# An antibody Fv at the N-terminus of a FeoA domain

The starting design is an antibody Fv that sits over the N-terminal segment of a FeoA domain-containing protein from Desulfovibrionales.

Target: MGAYPLNHFPSGSKVTISSLNAGNGARSKLYAMGLTPGTSIEITSCGGGPCRMKVRNSELVLGQGLASKILAFSSE

Starting design: VH: EVQLQESGPSLVKPSQTLSLTCSVTGDSITSSFWSWIRKFPGNKLEYMGYISYSGSAYYHPSLKSRISITRDTSKNQYYLQLNSVTTEDTATYYCARDDLNYWGQGTSVTVSS VL: DIVLTQSPATLSVTPGDSVSLSCRASQSVGTLLHWYQQKSHESPRLLIKYASTRVSGIPSRFSGSGSGTDFTLSINSVETEDFGMYFCQQSFTLPNTFGGGTKLEIK

Folding the sequences together gives this model.
């Protein structure tokens, strides 16, 4: 029930962004991708390589570095 | 019927390493996030860190240089190791599942000469 | 770190009184704030999750409200088994943090 880094959730997780633990540069990059607090994400894979996810019917791929800056909690 | 139980020493000398075990029954440690929390004298609670589904760990920044959280999936156990303890580490240590609705009974640890 | 400030530190009441316990966060935690009860020699017990959702098995006299930075735990008609410590906890960001607690004691 807590918020965790996005890359710590198992594949198939449905989560909601609570906050971005990022500096201004990374925050701007994530915002430009539509990854803002309140956004729903379905994680399709994140096993040590890039994190793949579905957001608003689009697929995104983030490296571990950016994925770790997103705090999210389970939507279920 | 998830149950957690802490085990380990009740007395540790300063500069030594505190090692605690959390034994979990009724749930798999690969199916959740698992935490260590401690309660100091005076009723102050501190979230120490967690271990994730895949075995990745998070540590409180103030402890990061001396804490380790690990697991053994074959024993369904996870562990706390806290190096270089001082009397400031005297506390009751709890293991807990992600939702913090399932806690162990707590184990009292005193750091004293 | 997000600091949670609980007030009052101690609340002395007679059984049957209704009380409100305050938790204030140093920055918004949305609704990711939770309430725990801890009696002497026991582990913490989750009462309220997500600011206002009562956990299964918790008596209906417990309720929570608030969002953002100001949160309240209410106990309607305190019973003798309710005396003990109450903590708020935020899980909005890491590290998770707890409030300093409110001691509910018999007058």
């Amino acid at each position: 029930m807590g918020a965790y880094p996005l890359n710590h959730f198992p594949s198939g997780s449905k989560v909601t962004i609570s906050s971005l633990n990022a500096g201004n540069g990374a925050r701007s990059k994530l915002y430009a991708m539509g990854l803002t607090p309140g956004t729903s994400i379905e994680i399709t894979s994140c096993g040590g390589g890039p994190c793949r996810m579905k957001v608003r019917n689009s697929e995104l791929v983030l490296g571990q570095g950016l994925a770790s800056k997103i705090l999210a909690f389970s939507s279920e | 019927e998830v149950q957690l139980q802490e085990s380990g020493p009740s007395l540790v000398k300063p500069s030594q390493t505190l090692s605690l075990t959390c034994s979990v029954t009724g749930d798999s440690i690969t199916s959740s996030f698992w935490s260590w929390i401690r309660k100091f004298p005076g009723n102050k609670l501190e979230y120490m860190g967690y271990i994730s589904y895949s075995g990745s760990a998070y540590y409180h920044p103030s402890l990061k240089s001396r804490i380790s959280i690990t697991r053994d999936t074959s024993k369904n156990q996870y562990y706390l190791q806290l190096n270089s303890v001082t009397t400031e580490d005297t506390a009751t240590y709890y293991c807990a599942r992600d939702d913090l609705n399932y806690w162990g009974q707590g184990t009292s640890v005193t750091v004293s000469s | 770190d997000i600091v949670l400030t609980q007030s009052p530190a101690t609340l002395s009441v007679t059984p049957g009184d209704s009380v409100s316990l305050s938790c204030r966060a140093s920055q918004s935690v949305g609704t990711l704030l939770h309430w725990y009860q801890q009696k002497s020699h026991e582990s913490p017990r989750l009462l309220i999750k997500y600011a206002s959702t009562r956990v299964s098995g918790i008596p209906s006299r417990f309720s929570g409200s608030g969002s953002g930075t100001d949160f309240t735990l209410s106990i309607n008609s305190v019973e003798t088994e309710d005396f003990g410590m109450y903590f708020c906890q935020q899980s909005f960001t890491l590290p998770n943090t707890f409030g300093g607690g409110t001691k509910l004691e018999i007058k």

Numbering runs sequentially along each chain shown and follows no antibody convention. Structures and outcomes alike are computed, with each effect judged from a predicted interface and nothing measured in the lab.

The heavy chain covers target Tyr4, the helical His8, and Phe9 and Pro10 just beyond, while its CDR-H3 reaches back to Met1. The light chain surrounds target Met1, runs along Gly2, Ala3 and Pro5, and touches the strand residues Ser18, Ser19 and Phe73. Each trial modifies the working design, meaning the best so far, and is compared with it.

## The strands and the edge of CDR-H2

Trial 1 combines heavy-chain A57T with light-chain L32I, and the pair is predicted to be tolerated, with no real change in rank. Heavy-chain position 57, in CDR-H2, only grazes target His8 as either alanine or threonine. In light-chain CDR-L1, Ile32 rests against target Phe73 as leucine does, so either aliphatic shape seems to suit that ring. The starting design remains the working design.

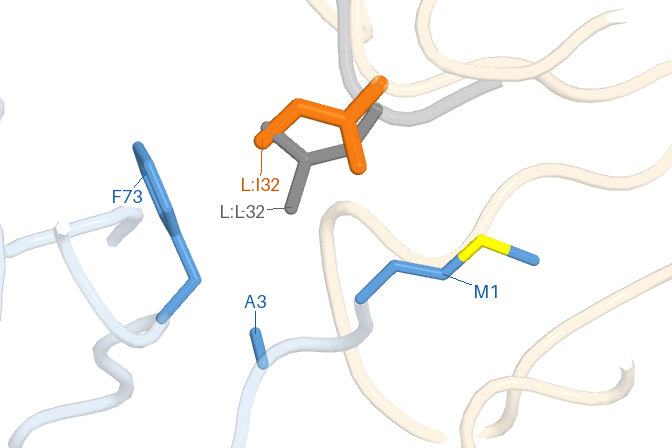
Light-chain L32I near target Met1, Ala3 and Phe73, with the old side chain gray, the new one orange and target residues blue. In every panel, a dashed line is a polar contact in that particular model; some don't hold up in repeat predictions, and the text doesn't count them.

In trial 2, heavy-chain A57L with light-chain F92Q ranks worse. Heavy-chain Leu57 stays at the fringe of target His8. Light-chain Phe92, in CDR-L3, lies against target Ser18 and Ser19 and hydrogen-bonds to Ser18 through its backbone. Glutamine keeps that bond and adds one to the Ser18 backbone, but loses Ser19. Elsewhere, heavy-chain Asp98 gains a backbone bond to target Tyr4, and light-chain Tyr50 reaches target Phe73. These gains may not repay the loss of a broad ring, and neither replacement is kept.

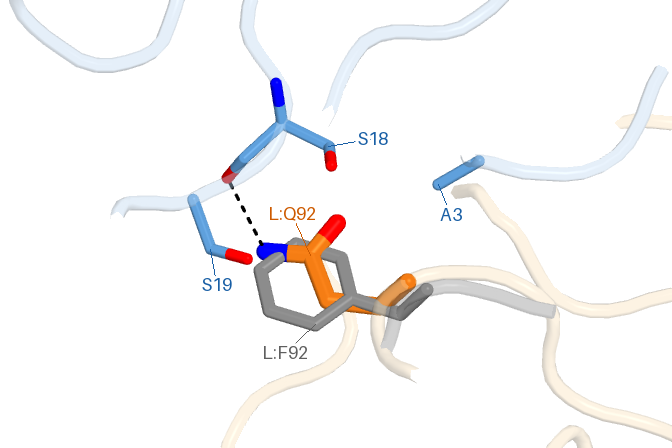
Light-chain F92Q beside target Ala3, Ser18 and Ser19.

## Around target Tyr4 and His8

Heavy-chain Y53S and D98Q, in trial 3, are predicted to destabilize the complex severely. Heavy-chain Ser53 still touches target Pro10, as the tyrosine does. Heavy-chain Asp98, in CDR-H3, packs and hydrogen-bonds with target Tyr4 and also bonds to the backbone of Met1. The longer, neutral glutamine holds only Tyr4, and light-chain Phe92 slips off target Ser19. Glutamine may fit poorly beside the terminus, although the two effects cannot be separated. Both replacements are dropped.

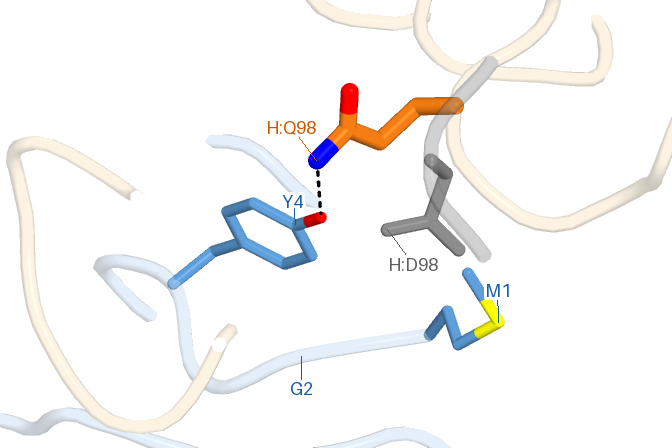
Heavy-chain D98Q with target Met1, Gly2 and Tyr4.

Trial 4 makes heavy-chain F33Y and light-chain F92M, a combination predicted to be damaging. Heavy-chain Phe33, in CDR-H1, nestles among target Tyr4, His8 and Phe9. Tyrosine gains a hydrogen bond to the His8 backbone but gives up Phe9, perhaps because its hydroxyl shifts the ring. Light-chain Met92 retains only packing against target Ser18, and light-chain Leu46 loses target Met1. The working design stands.

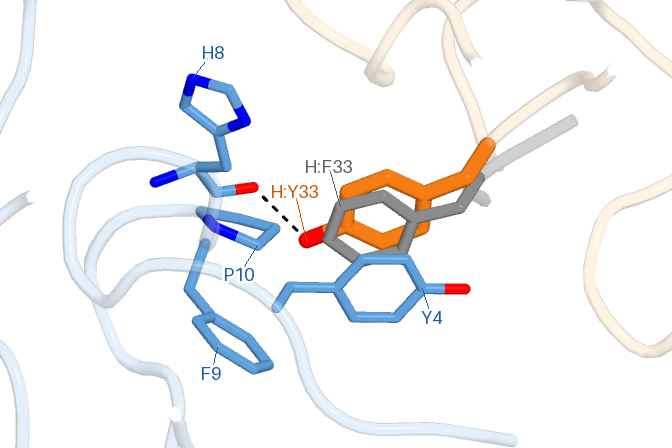
Heavy-chain F33Y among target Tyr4, His8, Phe9 and Pro10.

With heavy-chain D98G and light-chain L94P, trial 5 ranks worse. Heavy-chain Gly98 offers only a backbone hydrogen bond to target Tyr4. In light-chain CDR-L3, Leu94 leans on target Pro5, whereas proline meets Leu71 instead. Light-chain Tyr50 picks up target Phe73, but light-chain Phe92 loses both its bond and its packing with target Ser18. Proline restricts the backbone and may therefore be displacing this loop. Neither replacement is carried forward.

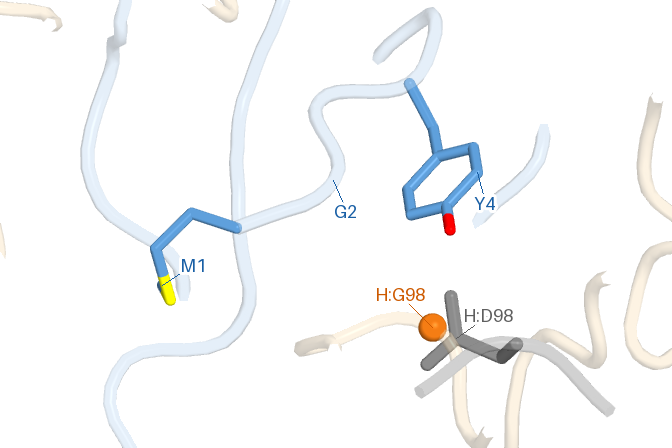
Heavy-chain D98G near target Met1, Gly2 and Tyr4.

Trial 6 introduces heavy-chain D98R and light-chain S91D, which together are predicted to be highly damaging. The variant cannot be placed reliably on the target, so only the old contacts are informative. Light-chain Ser91 sits against target Gly2 and makes a main-chain hydrogen bond with Ala3, a snug setting where a carboxylate could be costly to bury. Heavy-chain Arg98 adds bulk and reverses the charge near the target's amino terminus. Either could be responsible, and both are discarded.

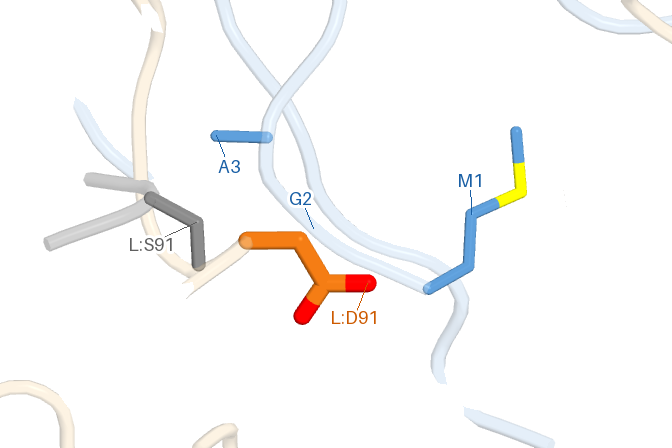
Light-chain S91D alongside target Met1, Gly2 and Ala3.

Heavy-chain S52R and A57I make up trial 7 and rank far worse. Again, no dependable binding arrangement emerges. In the working design, the small heavy-chain Ser52 lies directly against target His8, while heavy-chain Ala57 hardly reaches it. Crowding by arginine is a plausible cause, though it is not tested alone. The pair is set aside.

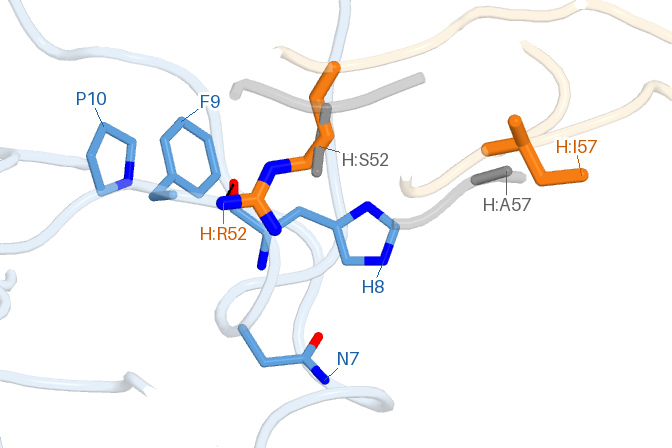
Heavy-chain S52R and A57I near target Asn7, His8, Phe9 and Pro10.

In trial 8, heavy-chain Y50G with light-chain F92Y is predicted to destabilize the complex greatly. The variant's position is too uncertain for its contacts to be read. Heavy-chain Tyr50, in CDR-H2, normally packs against target Tyr4 and His8 and hydrogen-bonds to the histidine. Glycine can supply neither ring nor hydroxyl, which looks a larger disruption than adding a hydroxyl to light-chain Phe92 over target Ser18 and Ser19. The working design is unchanged.

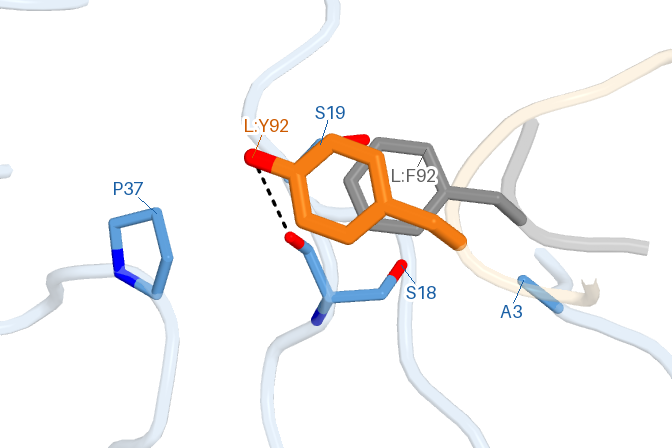
Light-chain F92Y with target Ala3, Ser18, Ser19 and Pro37.

## The target's first residues, between CDR-L3 and CDR-H3

Trial 9 brings light-chain S91T and N96Y, and the pair is predicted to be advantageous. Light-chain Thr91 preserves serine's packing on target Gly2 and its main-chain bond with Ala3. Light-chain Asn96 has no consistent contact, but tyrosine reaches target Gly2 and Ala3 and hydrogen-bonds to the Ala3 backbone. Light-chain Tyr50 also gains a bond to the backbone of target Met1.

Such small target residues leave their main chain accessible, which suits a flat ring with a polar tip. The tyrosine is thus the likelier contributor, though no variant isolates it. Both replacements enter the working design.

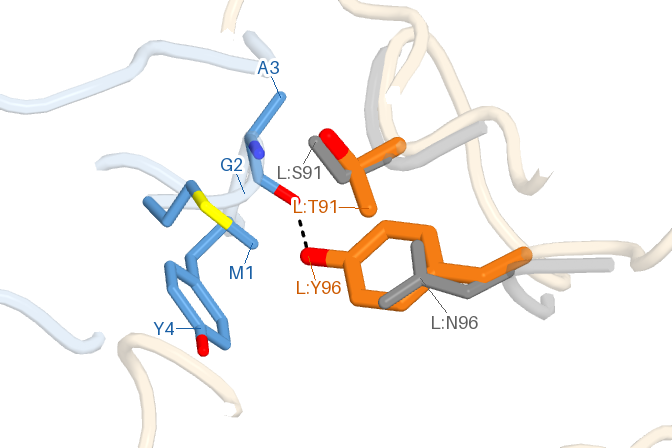
Light-chain S91T and N96Y along target Met1, Gly2, Ala3 and Tyr4.

Heavy-chain S31R and D98G, in trial 10, are predicted to be tolerated, ranking about level with the working design. Heavy-chain position 31 makes no lasting contact as serine or arginine. Heavy-chain Gly98 again trades aspartate's interactions for a backbone bond to target Tyr4. Aspartate therefore seems dispensable in this setting, which casts suspicion on light-chain L94P in trial 5, although the background differs. Neither replacement is adopted.

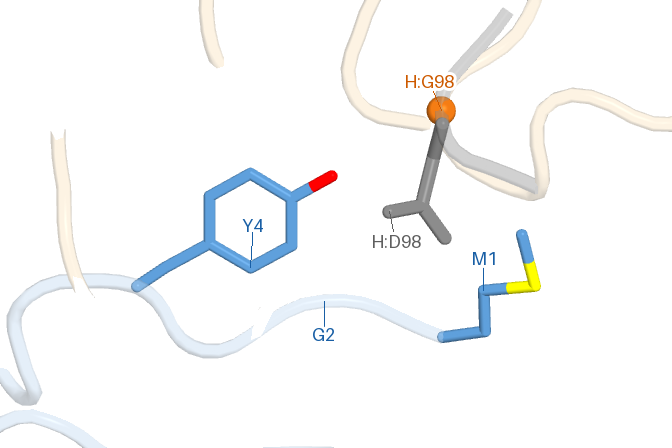
Heavy-chain D98G beside target Met1, Gly2 and Tyr4.

Trial 11 alters CDR-H3 with heavy-chain D99P and L100G, and the result is predicted to stabilize the complex. Heavy-chain Asp99 brushes target Met1 and heavy-chain Leu100 packs against it, yet neither new residue touches the target consistently. Heavy-chain Asp98 gains a hydrogen bond to the backbone of target Gly2, while light-chain Tyr50 loses its bond to Met1. These contacts do not readily explain the gain. Proline followed by glycine often favors a turn, so the loop may adopt a better shape around the terminus. Both replacements join the working design.

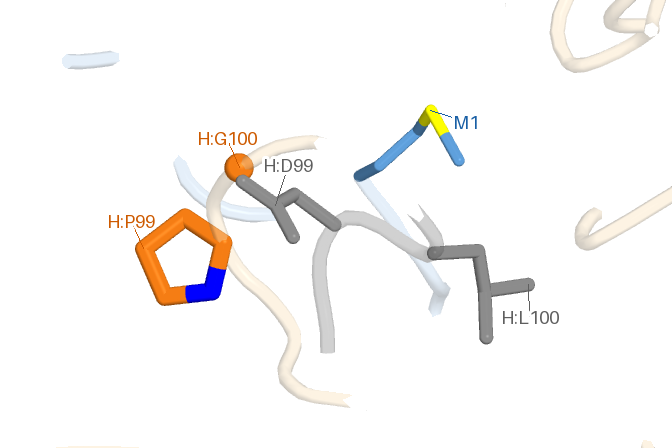
Heavy-chain D99P and L100G near target Met1.

In trial 12, light-chain F92Y with Y96M ranks worse. Light-chain Tyr92 keeps its packing on target Ser18 and Ser19 and adds hydrogen bonds with them. Light-chain Tyr96 by now touches target Tyr4 as well as Gly2 and Ala3. Methionine keeps Gly2 and Tyr4 but loses Ala3, including the backbone bond, for which it has no hydroxyl. That loss plausibly outweighs the gains at the serines, and the pair is not retained.

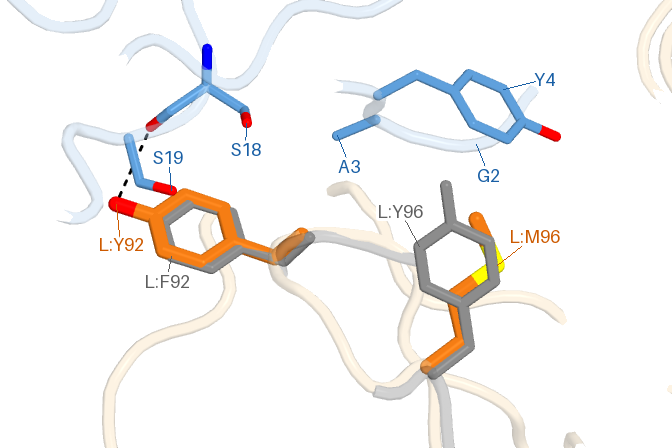
Light-chain F92Y and Y96M with target Gly2, Ala3, Tyr4, Ser18 and Ser19.

## The aromatic patch and its flanks

Heavy-chain F33M and Y53V are predicted to be damaging in trial 13. Heavy-chain Met33 still meets target Tyr4, His8 and Phe9, and heavy-chain Val53 still meets Pro10, so the contacts alone give no explanation. A flexible methionine may fit among aromatic neighbors less well than a rigid ring does. The working design keeps both original residues.

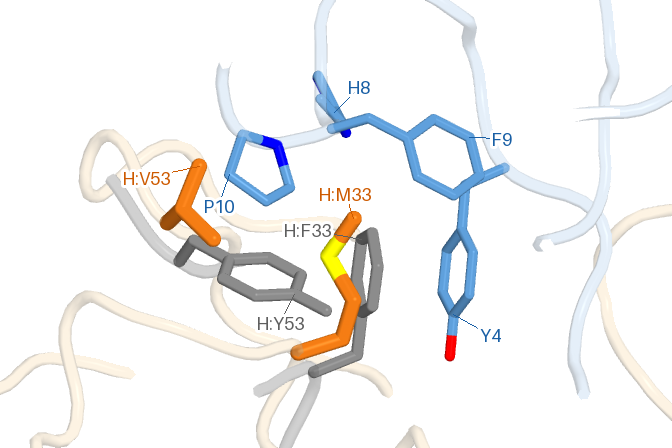
Heavy-chain F33M and Y53V against target Tyr4, His8, Phe9 and Pro10.

Trial 14, with light-chain Y50V and L94K, ranks far worse. No trustworthy placement is found for this variant. In the working design, light-chain Tyr50 in CDR-L2 spans target Met1 and Phe73, a reach that valine probably lacks. Lysine puts a charge where light-chain Leu94 makes nonpolar contact with target Pro5. Both replacements could weaken hydrophobic packing, and neither is kept.

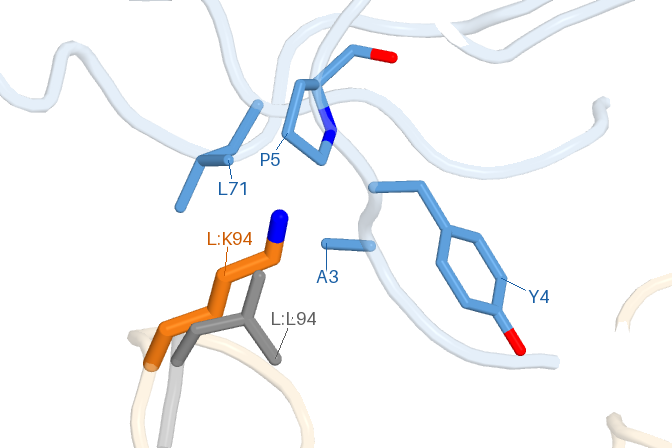
Light-chain L94K, with the variant overlaid on the earlier design's pose, near target Ala3, Tyr4, Pro5 and Leu71.

Heavy-chain F33V and light-chain L94T, in trial 15, are predicted to destabilize the complex sharply. Heavy-chain Val33 keeps target Tyr4 but no longer reaches His8 or Phe9. Light-chain Thr94 loses its hold on target Pro5, and light-chain Tyr96 stops packing against Gly2 and Ala3. Shortening side chains on both sides of the segment appears to loosen the fit beyond the replaced positions. The pair is dropped.

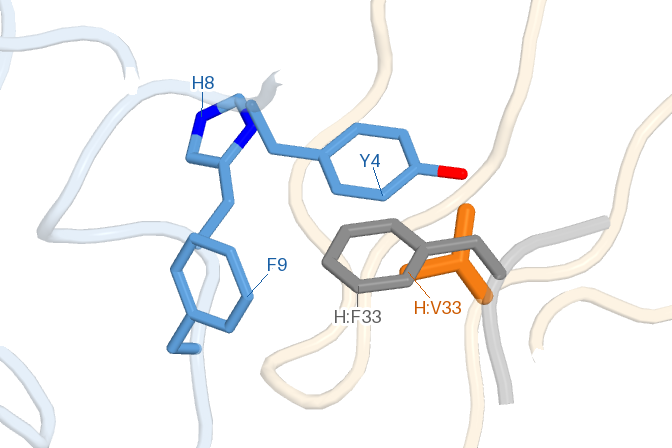
Heavy-chain F33V beside target Tyr4, His8 and Phe9.

Trial 16 tries heavy-chain S56G and A57P, which are predicted to be tolerated and leave the rank about the same. Heavy-chain Ser56 rests on target His8, whereas glycine only skims it, and heavy-chain position 57 remains marginal as proline. This edge of CDR-H2 seems to contribute little. The working design stays as it is.

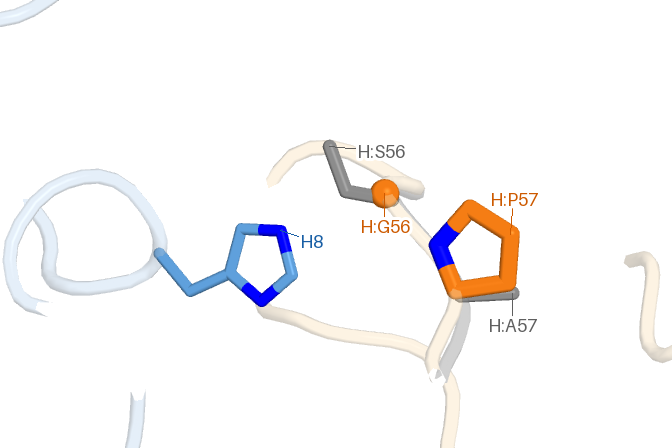
Heavy-chain S56G and A57P next to target His8.

In trial 17, heavy-chain Y53P with S56G ranks neither better nor worse. Heavy-chain Pro53 maintains the contact with target Pro10, and heavy-chain Gly56 again largely withdraws from His8. An aromatic ring thus appears unnecessary opposite Pro10, which points tentatively to the accompanying replacements in trials 3 and 13. Neither replacement is carried forward.

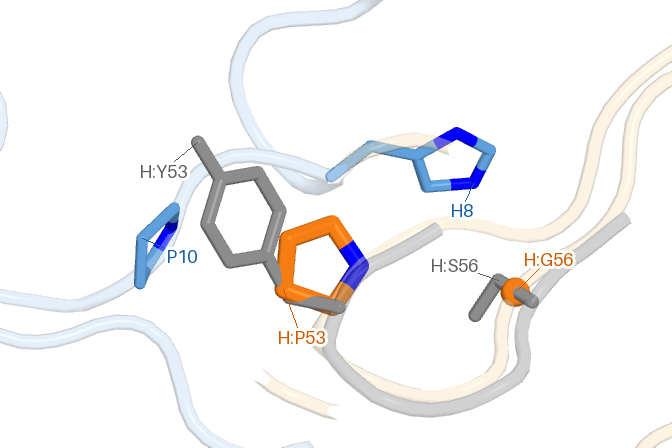
Heavy-chain Y53P and S56G near target His8 and Pro10.

## What this target wants from a binder

The best design comes from trial 11 and carries light-chain S91T and N96Y with heavy-chain D99P and L100G. It ranks far better than the start, and its interface is predicted with confidence.

Final design: VH: EVQLQESGPSLVKPSQTLSLTCSVTGDSITSSFWSWIRKFPGNKLEYMGYISYSGSAYYHPSLKSRISITRDTSKNQYYLQLNSVTTEDTATYYCARDPGNYWGQGTSVTVSS VL: DIVLTQSPATLSVTPGDSVSLSCRASQSVGTLLHWYQQKSHESPRLLIKYASTRVSGIPSRFSGSGSGTDFTLSINSVETEDFGMYFCQQTFTLPYTFGGGTKLEIK

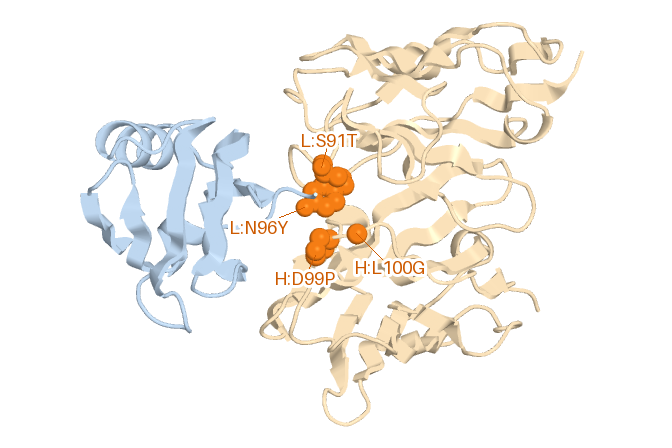
The whole final complex, with the target pale blue, the binder pale orange and side chains that differ from the start as orange spheres.

The predictions favor a close fit along the target's N-terminal backbone, although paired replacements leave individual contributions uncertain. That fit uses a small, neutral light-chain Thr91 and a light-chain Tyr96 whose ring and hydroxyl engage target Gly2 and Ala3. In the heavy chain, Pro99 and Gly100 are favored together. Heavy-chain Asp98 bonds to target Met1, Gly2 and Tyr4, though glycine can be tolerated there.

Around this segment, the predictions favor aromatic and nonpolar packing. Heavy-chain Phe33 and Tyr50 cover target Tyr4 and His8, with a small heavy-chain Ser52 alongside. Light-chain Tyr50 spans target Met1 and Phe73, light-chain Leu94 meets target Pro5, and light-chain Phe92 covers target Ser18 and Ser19. Heavy-chain positions 31, 53, 56 and 57 and light-chain position 32 accept some variation.

The predictions argue against shrinking the central aromatic residues, placing long side chains at heavy-chain 52 or 98, and putting charge at light-chain 91 or 94. They also caution against chasing extra hydrogen bonds at the expense of existing packing.